# Reshaping a minibinder against a CdiA-CT RNase A domain

The target was a bacterial CdiA-CT RNase A domain-containing protein from Moraxellaceae.

Target sequence: MWVHNADCCGVDQKLIDNLSKPLSKSTKDHIIKRHDYNEIRQQIDTIMNKTGKSKQDAFNMLNLSNRTFFNKNWDQNTIVKATEYAKQDAIGKNVTSGNHTVVYRGEKITINISNDRKVSTAYGHYKYNINDF

Starting binder sequence: QLPLSPEEERYYQERFGDRLLDAYLRGLDIRSLRRSLSRAYRRAAADDDDEDDAEYYREMLRYLERYSDRSLEELIEEFFQ

Modelled complex:
């Protein structure tokens, strides 16, 4: 069971070291600001109230037509836990970079692991149109 | 200093665009945003556990340096056309 330095050559230690750490605040903020339905609903309202733009204009400004989201009933804590679960699954399967999709609480979610072995983003698979906001 | 490629601009738009928009909607200008990010960077850099945050803030500061003569409104209009 013990691993020598020579025995760990096939293990991506950078993946383990980087993904073992909790998500950074900046990464959590990025994920939430882009893929949390409730956050985006607030951003749309803020744009409309502060600039007078229509909902359609705010929707276009945020470039939401191809954006996918976590389940709109999930709070931010659940989104973070889902992403952390996906990180652990990626470590266990030695997923070193690219998209990694898991099921958490019955929902598909995807994380992207950069070439630096860090989570760059995470998202759900719901697509919401303008009438959903 | 080399100009950013279109692909680099899309990368930074996706990485920082939401934060730029938030700063704009809060009434900040680029100078105020840079001061806030500098404080956040120093705080994160002093804590080894915040290495990813420190890198994020430093990268954003370097990005904003390229546009120090622009307003946040101009940057937002370029990013979210």
């Amino acid at each position: 069971m013990w691993v020598h330095n020579a025995d760990c050559c096939g293990v991506d230690q950078k993946l383990i070291d980087n993904l073992s750490k909790p998500l950074s605040k900046s990464t959590k903020d990025h994920i939430i600001k882009r893929h949390d339905y409730n956050e985006i609903r607030q951003q749309i309202d803020t744009i409309m109230n502060k600039t007078g733009k229509s909902k359609q204009d705010a929707f276009n400004m945020l470039n939401l037509s191809n954006r996918t989201f976590f389940n709109k009933n999930w709070d931010q804590n659940t989104i973070v836990k889902a992403t952390e679960y996906a990180k652990q699954d990626a470590i266990g399967k030695n997923v070193t970079s690219g998209n990694h999709t898991v099921v958490y609480r019955g929902e598909k979610i995807t994380i992207n692991i950069s070439n630096d072995r860090k989570v760059s983003t995470a998202y759900g698979h719901y697509k919401y149109n303008i009438n959903d906001f | 200093q080399l100009p950013l490629s279109p692909e680099e601009e899309r990368y930074y738009q996706e990485r920082f665009g939401d934060r730029l928009l938030d700063a704009y909607l809060r009434g900040l200008d680029i100078r105020s945003l840079r001061r806030s990010l500098s404080r956040a960077y120093r705080r994160a850099a002093a804590d080894d556990d915040d290495e990813d945050d420190a890198e994020y803030y430093r990268e954003m500061l370097r990005y904003l340096e390229r546009y120090s003569d622009r307003s946040l409104e101009e940057l937002i209009e370029e990013f979210f056309q």

All structures and outcomes were computed rather than measured, with each effect judged by comparing predicted interfaces.

## Helix 1 and the target's Ser24–Ser26 patch

In the first trial, swapping binder leucine 21 to glutamate diminished predicted binding relative to the starting design. Leu21 had lightly brushed target Met61 and Leu62, and the variant could not be docked reliably. A carboxylate was probably unwelcome beside those hydrophobic side chains.

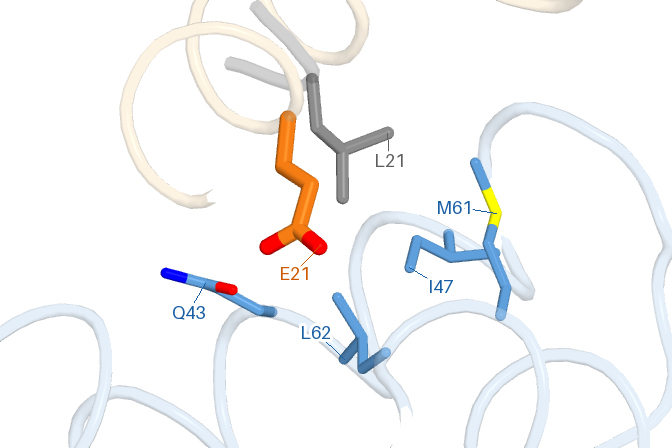
Leucine 21 to glutamate near target Gln43, Ile47, Met61 and Leu62, with the old side chain gray, the new one orange and target residues blue. These views use one predicted model apiece and draw its polar contacts as dashes; only those that persist from model to model count as bonds in the text.

The variant combining leucine 21 to glycine with aspartate 53 to asparagine lost to the start on predicted affinity. Binder Asp53 had hydrogen-bonded to target Ser24, Ser26 and the backbone of Lys25 and Ser26. No dependable binding mode emerged, and either swap could have been responsible.

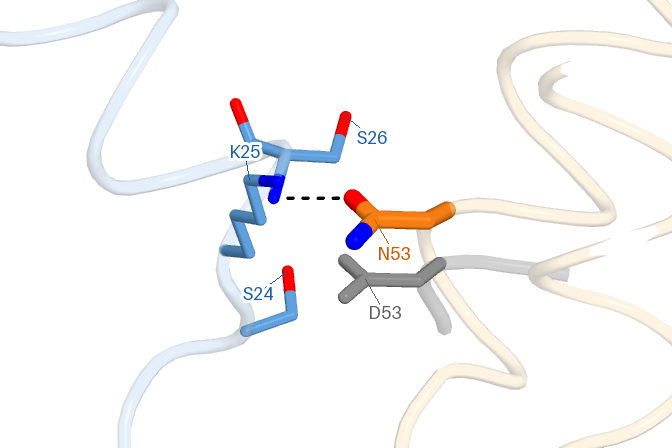
Aspartate 53 to asparagine beside target Ser24, Lys25 and Ser26.

With aspartate 18 to asparagine, the binder ranked alongside the start in predicted binding. Asp18 had rested against target Lys33; the amide kept that contact and hydrogen-bonded to the Lys33 backbone and target Arg34, while binder Glu14 gained a salt bridge to Arg34. The added contacts brought no evident benefit, and the swap was dropped.

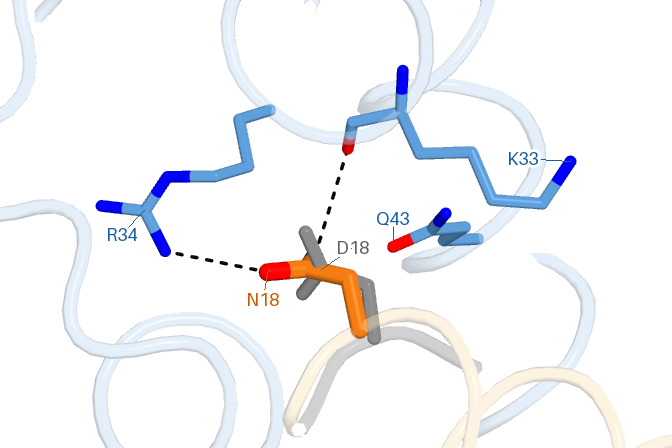
Aspartate 18 to asparagine with target Lys33, Arg34 and Gln43.

After serine 38 to glutamate and glutamate 73 to aspartate, predicted affinity stayed put. These positions, in binder helices 2 and 4, made no lasting target contact before or after. The starting design remained the current lead.

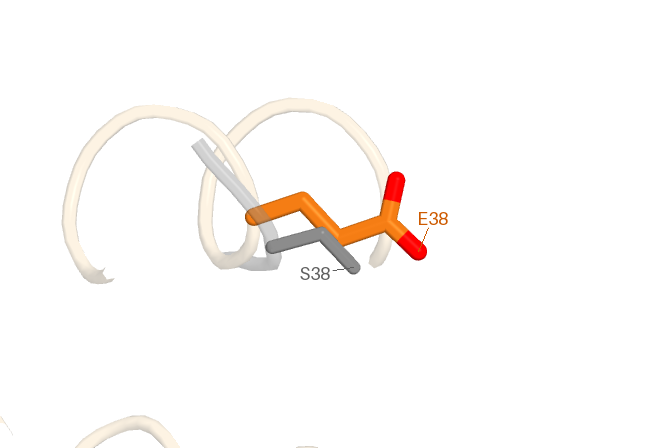
Serine 38 to glutamate, with no target residue near enough to draw.

## Along helix 1 and into helix 2

When tyrosine 24 to tryptophan and tyrosine 56 to glutamine were introduced, predicted binding improved greatly, and this became the current lead. Binder Tyr24 had lacked a stable partner, whereas Trp24 lay against target Lys50, Thr51 and Met61, with a backbone hydrogen bond to Lys50. Gln56 leaned on target Ser26 as the tyrosine had.

Elsewhere, binder Tyr11 and Arg15 reached target Ser120 and His30 respectively, binder Arg19 lost its salt bridge to target Asp29, and binder Glu8 came close to target Asp116. The broad indole plausibly supplied the gain by covering more nonpolar surface, but neither swap was tested alone.

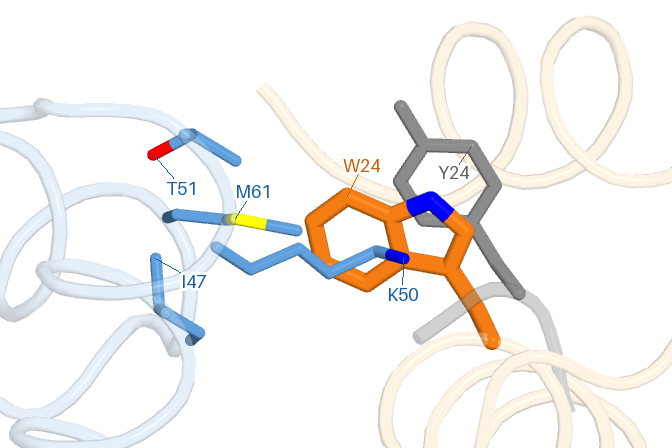
Tyrosine 24 to tryptophan among target Ile47, Lys50, Thr51 and Met61.

Judged against this new lead, glutamate 7 to glutamine, arginine 15 to glutamate, aspartate 18 to glycine and leucine 25 to phenylalanine together sharply diminished modelled binding. In the lead, Glu7 had engaged target Asn115, Arg15 target His30 and Ser120, Asp18 target His30 and Arg34, and Leu25 target Gln43, Thr46 and Ile47. With so much of helix 1 altered, the binder had no trustworthy placement.

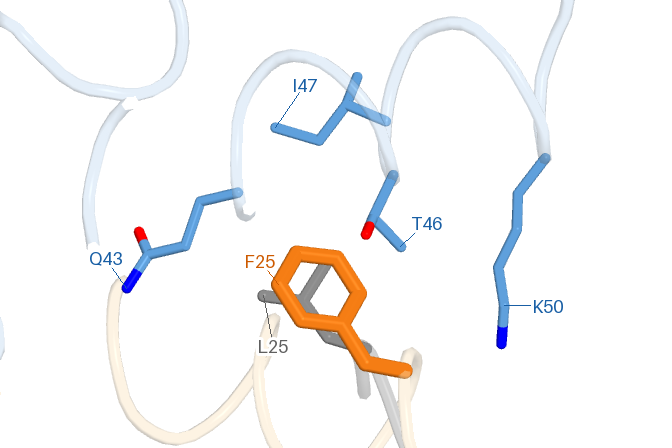
Leucine 25 to phenylalanine near target Gln43, Thr46, Ile47 and Lys50.

The next variant, with glutamate 7 to asparagine, arginine 15 to methionine, aspartate 53 to glutamate and phenylalanine 80 to tyrosine, lost heavily on predicted affinity. Binder Glu7, Arg15 and Asp53 had all made hydrogen bonds to the target, and Phe80 had touched target Met61. Disturbed polar contacts were a reasonable suspect, though the complex was too uncertain to show this.

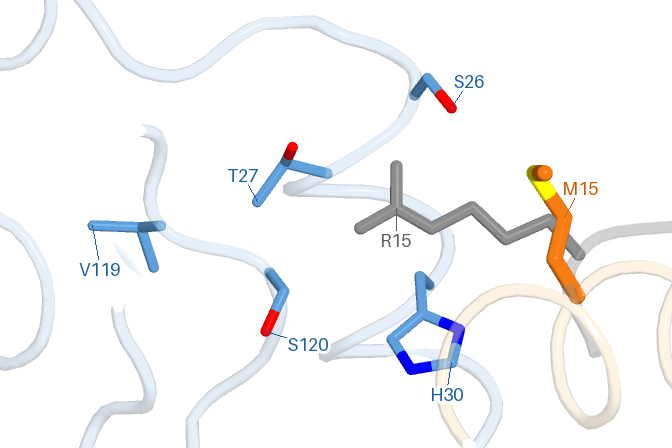
Arginine 15 to methionine with target Ser26, Thr27, His30, Val119 and Ser120.

With aspartate 22 to tryptophan, tryptophan 24 to valine, leucine 25 to tryptophan and aspartate 53 to tryptophan, the binder ranked far below the current lead in predicted binding. The swaps removed the acid paired with target Lys33, shrank position 24 and put bulky rings where Leu25 and Asp53 had fitted. No credible docking remained to separate their effects.

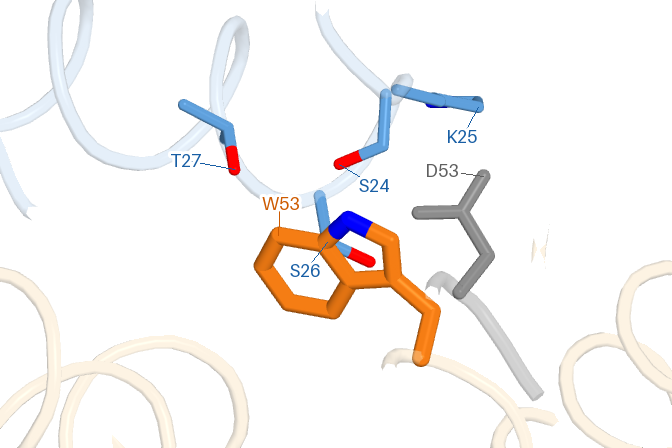
Aspartate 53 to tryptophan, laid onto the earlier design's pose, beside target Ser24, Lys25, Ser26 and Thr27.

After isoleucine 30 to leucine alone, expected affinity fell steeply. Neither side chain, in binder helix 2, held a contact with the target, yet binder Asp52 lost its hydrogen bond and packing with target Ser24. Moving the side-chain branch may have shifted the binder's helices, but the contacts did not explain so large a loss.

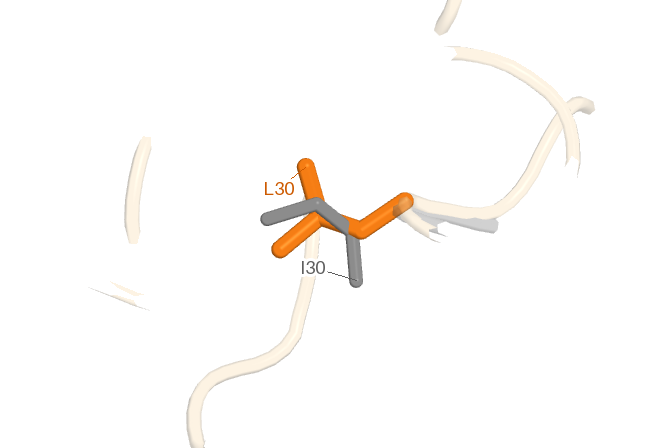
Isoleucine 30 to leucine, with no target residue close enough to show.

When glutamate 8 to glutamine was introduced, predicted binding improved, and the swap was carried forward. Binder Glu8 had sat near the like charge of target Asp116, which the neutral amide merely grazed. Relief of repulsion was the likeliest reason, although binder Glu7 also gained contact with target Ser114 and binder Asp18 lost its packing against target Arg34.

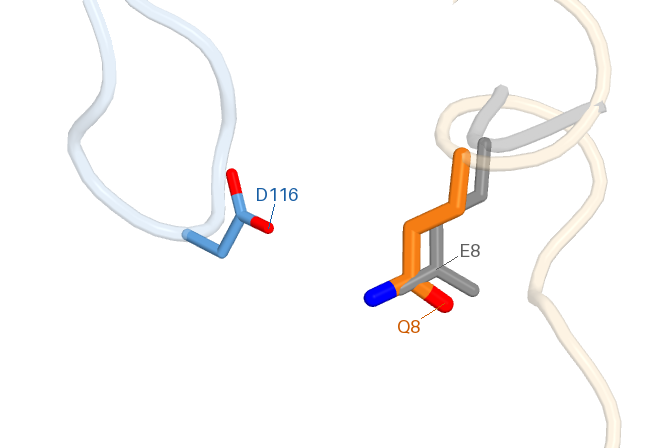
Glutamate 8 to glutamine beside target Asp116.

## Helix 3 and the surface around target Lys118

Together, serine 38 to glutamate, tyrosine 57 to histidine, aspartate 69 to glycine and phenylalanine 80 to tyrosine conferred improved predicted binding, and all entered the current lead. Positions 38 and 69 stayed out of contact. His57 skimmed target Ser26, where Tyr57 had also brushed Lys25, and Tyr80 kept the contact with target Met61. Binder Gln56 gained hydrogen bonds to target Ser24 and Thr27, which may have helped, but no single swap could be credited.

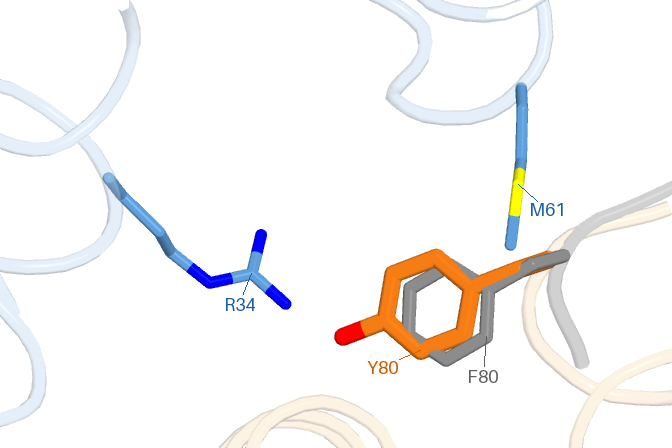
Phenylalanine 80 to tyrosine with target Arg34 and Met61.

Against that lead, the variant with aspartate 18 to glycine and aspartate 52 to threonine lost badly on computed affinity. Binder Asp18 had hydrogen-bonded to target His30 and paired with Arg34, while binder Asp52 had done likewise with target Ser24 and Lys118. Removing both acids probably loosened separate anchors, and the binder's position became uncertain.

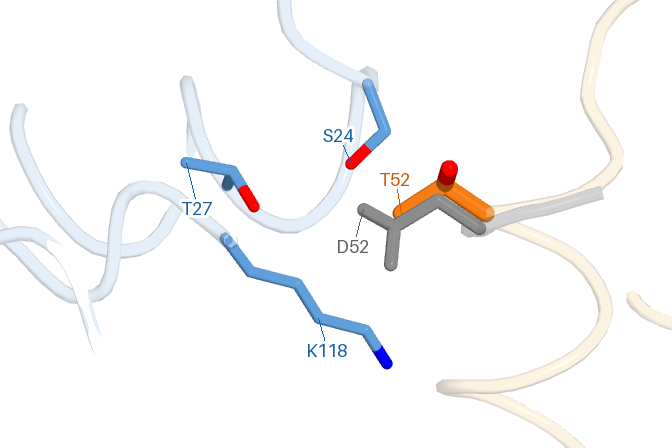
Aspartate 52 to threonine, laid onto the earlier design's pose, near target Ser24, Thr27 and Lys118.

With tyrosine 11 to glutamate, aspartate 18 to glutamate, glycine 27 to glutamine and glutamate 55 to valine, the binder ranked far below the current lead in modelled binding. Tyr11 had lain against target Lys118 and Ser120, Glu55 had paired with that lysine, and loop residue Gly27 had grazed target Lys50. Position 18 kept its charge, but without a reliable complex the cost of its extra length could not be judged.

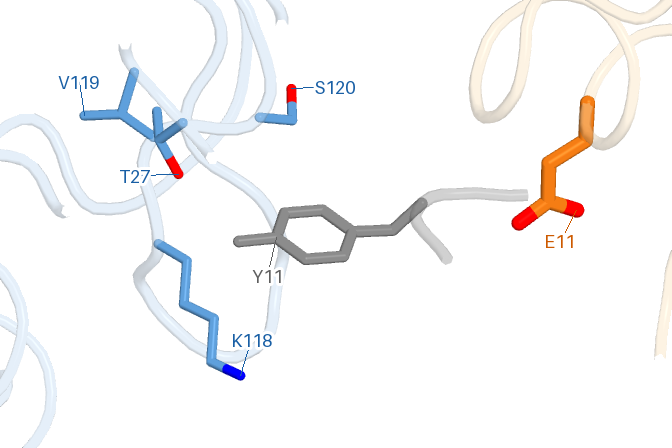
Tyrosine 11 to glutamate, laid onto the earlier design's pose, with target Thr27, Lys118, Val119 and Ser120.

After glutamine 8 to valine, aspartate 18 to lysine, aspartate 48 to glutamine and glutamate 51 to glycine, predicted affinity dropped sharply. In the current lead, Gln8 by now hydrogen-bonded to target Asp116 and Glu51 paired with target Lys21, while Asp48 had no partner. A lysine at 18 might well have repelled target Arg34, though the variant never settled convincingly on the target.

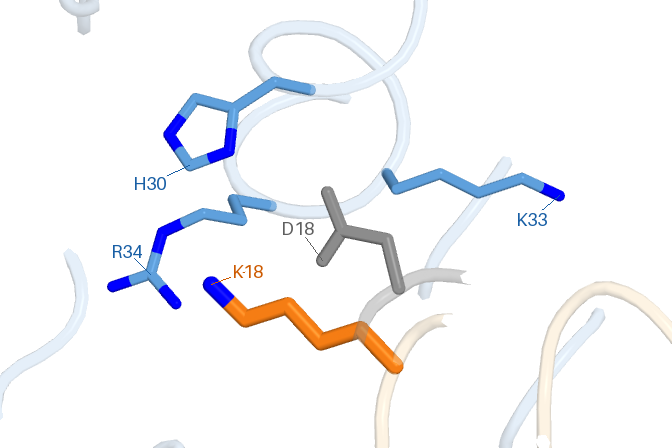
Aspartate 18 to lysine near target His30, Lys33 and Arg34.

When aspartate 52 to methionine was introduced alone, predicted binding weakened. The aspartate's hydrogen bond to target Ser24 and salt bridge to Lys118 gave way to glancing contacts. Binder Glu51 also lost its salt bridge and Gln56 its hydrogen bonds, suggesting that Asp52 helped hold this stretch of helix 3 in register.

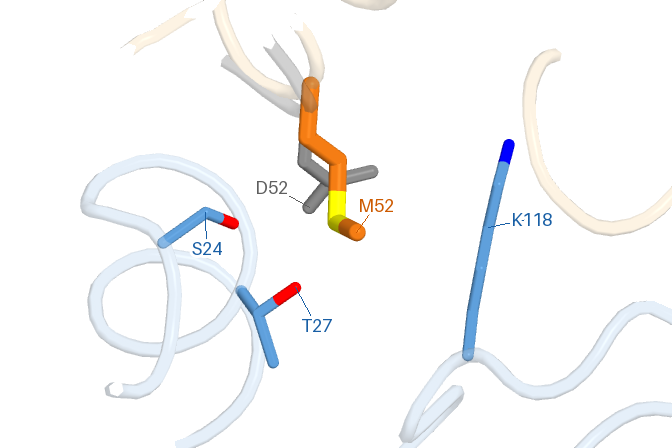
Aspartate 52 to methionine with target Ser24, Thr27 and Lys118.

Judged against the current lead, glutamate 55 to aspartate conferred essentially no change in predicted binding and was not kept. The shorter acid still formed a salt bridge with target Lys118, so side-chain length seemed to matter little, perhaps because lysine is flexible.

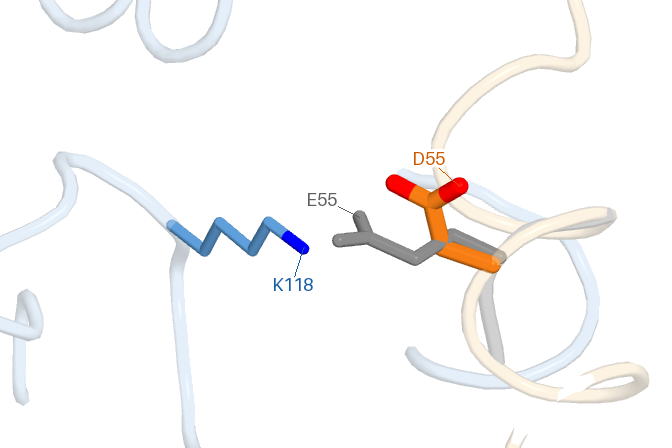
Glutamate 55 to aspartate beside target Lys118.

## The helix 1 face opposite target His30

The variant with glutamate 7 to aspartate, aspartate 18 to leucine, leucine 25 to phenylalanine and histidine 57 to phenylalanine lost by a wide margin on predicted affinity. Asp7 still hydrogen-bonded to target Asn115 and Phe25 met the same partners as the leucine, while Phe57 made no lasting contact. Leu18 rested on target His30 and Lys33, giving up the hydrogen bond and salt bridge, and binder Trp24 lost its backbone bond to target Lys50. These polar losses plausibly contributed, but no swap was isolated.

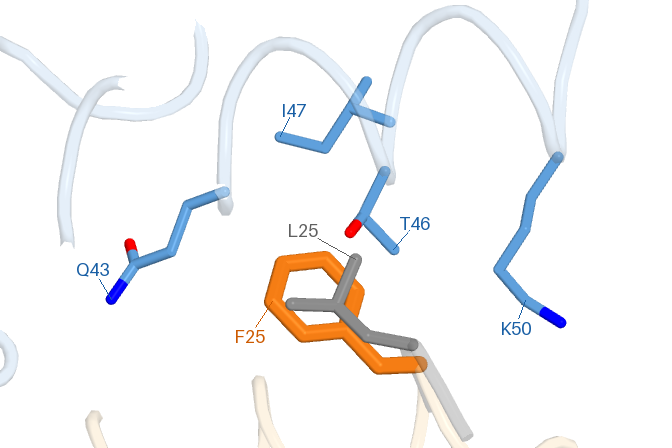
Leucine 25 to phenylalanine among target Gln43, Thr46, Ile47 and Lys50.

With arginine 15 to methionine, leucine 28 to aspartate, leucine 37 to phenylalanine and aspartate 48 to glutamate, the binder ranked far below the current lead in predicted binding. Arg15 had lain against target His30 and hydrogen-bonded to Thr27 and the Ser120 backbone; methionine only touched target Ser26. Binder Asp52 also let go of target Ser24. The other swapped positions had no persistent target contact, though replacing the leucines could have disturbed the binder's own packing.

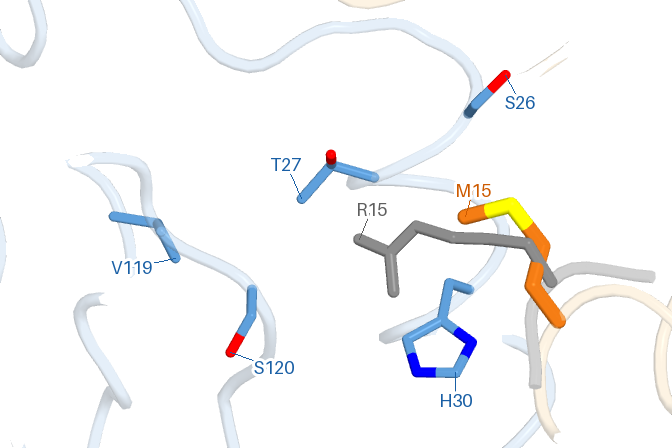
Arginine 15 to methionine near target Ser26, Thr27, His30, Val119 and Ser120.

## The whole interface

The best design came from the eleventh trial, with a confidently modelled interface and far better predicted binding than the start. Its changed residues were Gln8, Trp24, Glu38, Gln56, His57, Gly69 and Tyr80.

Final binder sequence: QLPLSPEQERYYQERFGDRLLDAWLRGLDIRSLRRSLERAYRRAAADDDDEDDAEQHREMLRYLERYSGRSLEELIEEFYQ

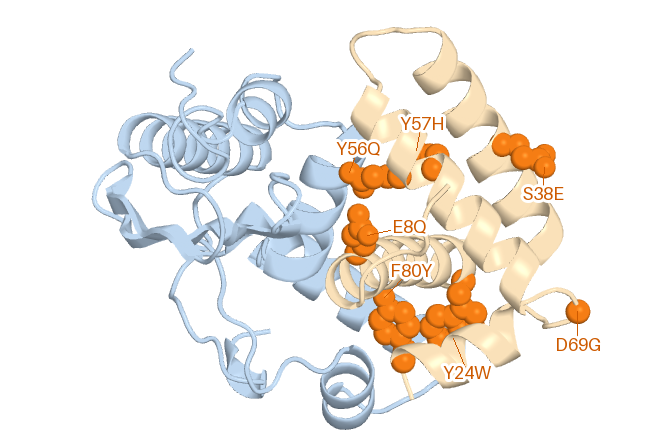
The final complex, with the target pale blue, the binder pale orange and side chains that differ from the start as orange spheres.

The predictions favored a hydrophobic cluster of binder Leu21, Trp24, Leu25 and an aromatic at 80 over target Ile47, Lys50, Met61 and Leu62. Along the rest of helix 1, they favored a neutral amide at 8 opposite target Asp116 and retained Tyr11 against target Ser120, Arg15 by target Thr27 and His30, and Asp22 by target Lys33. At 18, a short hydrogen-bonding side chain, aspartate or the asparagine tested early on, suited target Arg34.

On helix 3, they favored Asp52 bridging target Ser24 and Lys118 and either acid at 55, with Glu51 facing target Lys21 and Asp53 and Gln56 hydrogen-bonding along target Ser24–Thr27.

Single swaps argued against glutamate at binder positions 8 and 21, methionine at 52, and leucine at 30, even though that position made no lasting target contact. Stripping the polar groups from 15 or 18, or enlarging 25 or 53, also looked unfavorable in the predictions, but that evidence came only from combined swaps.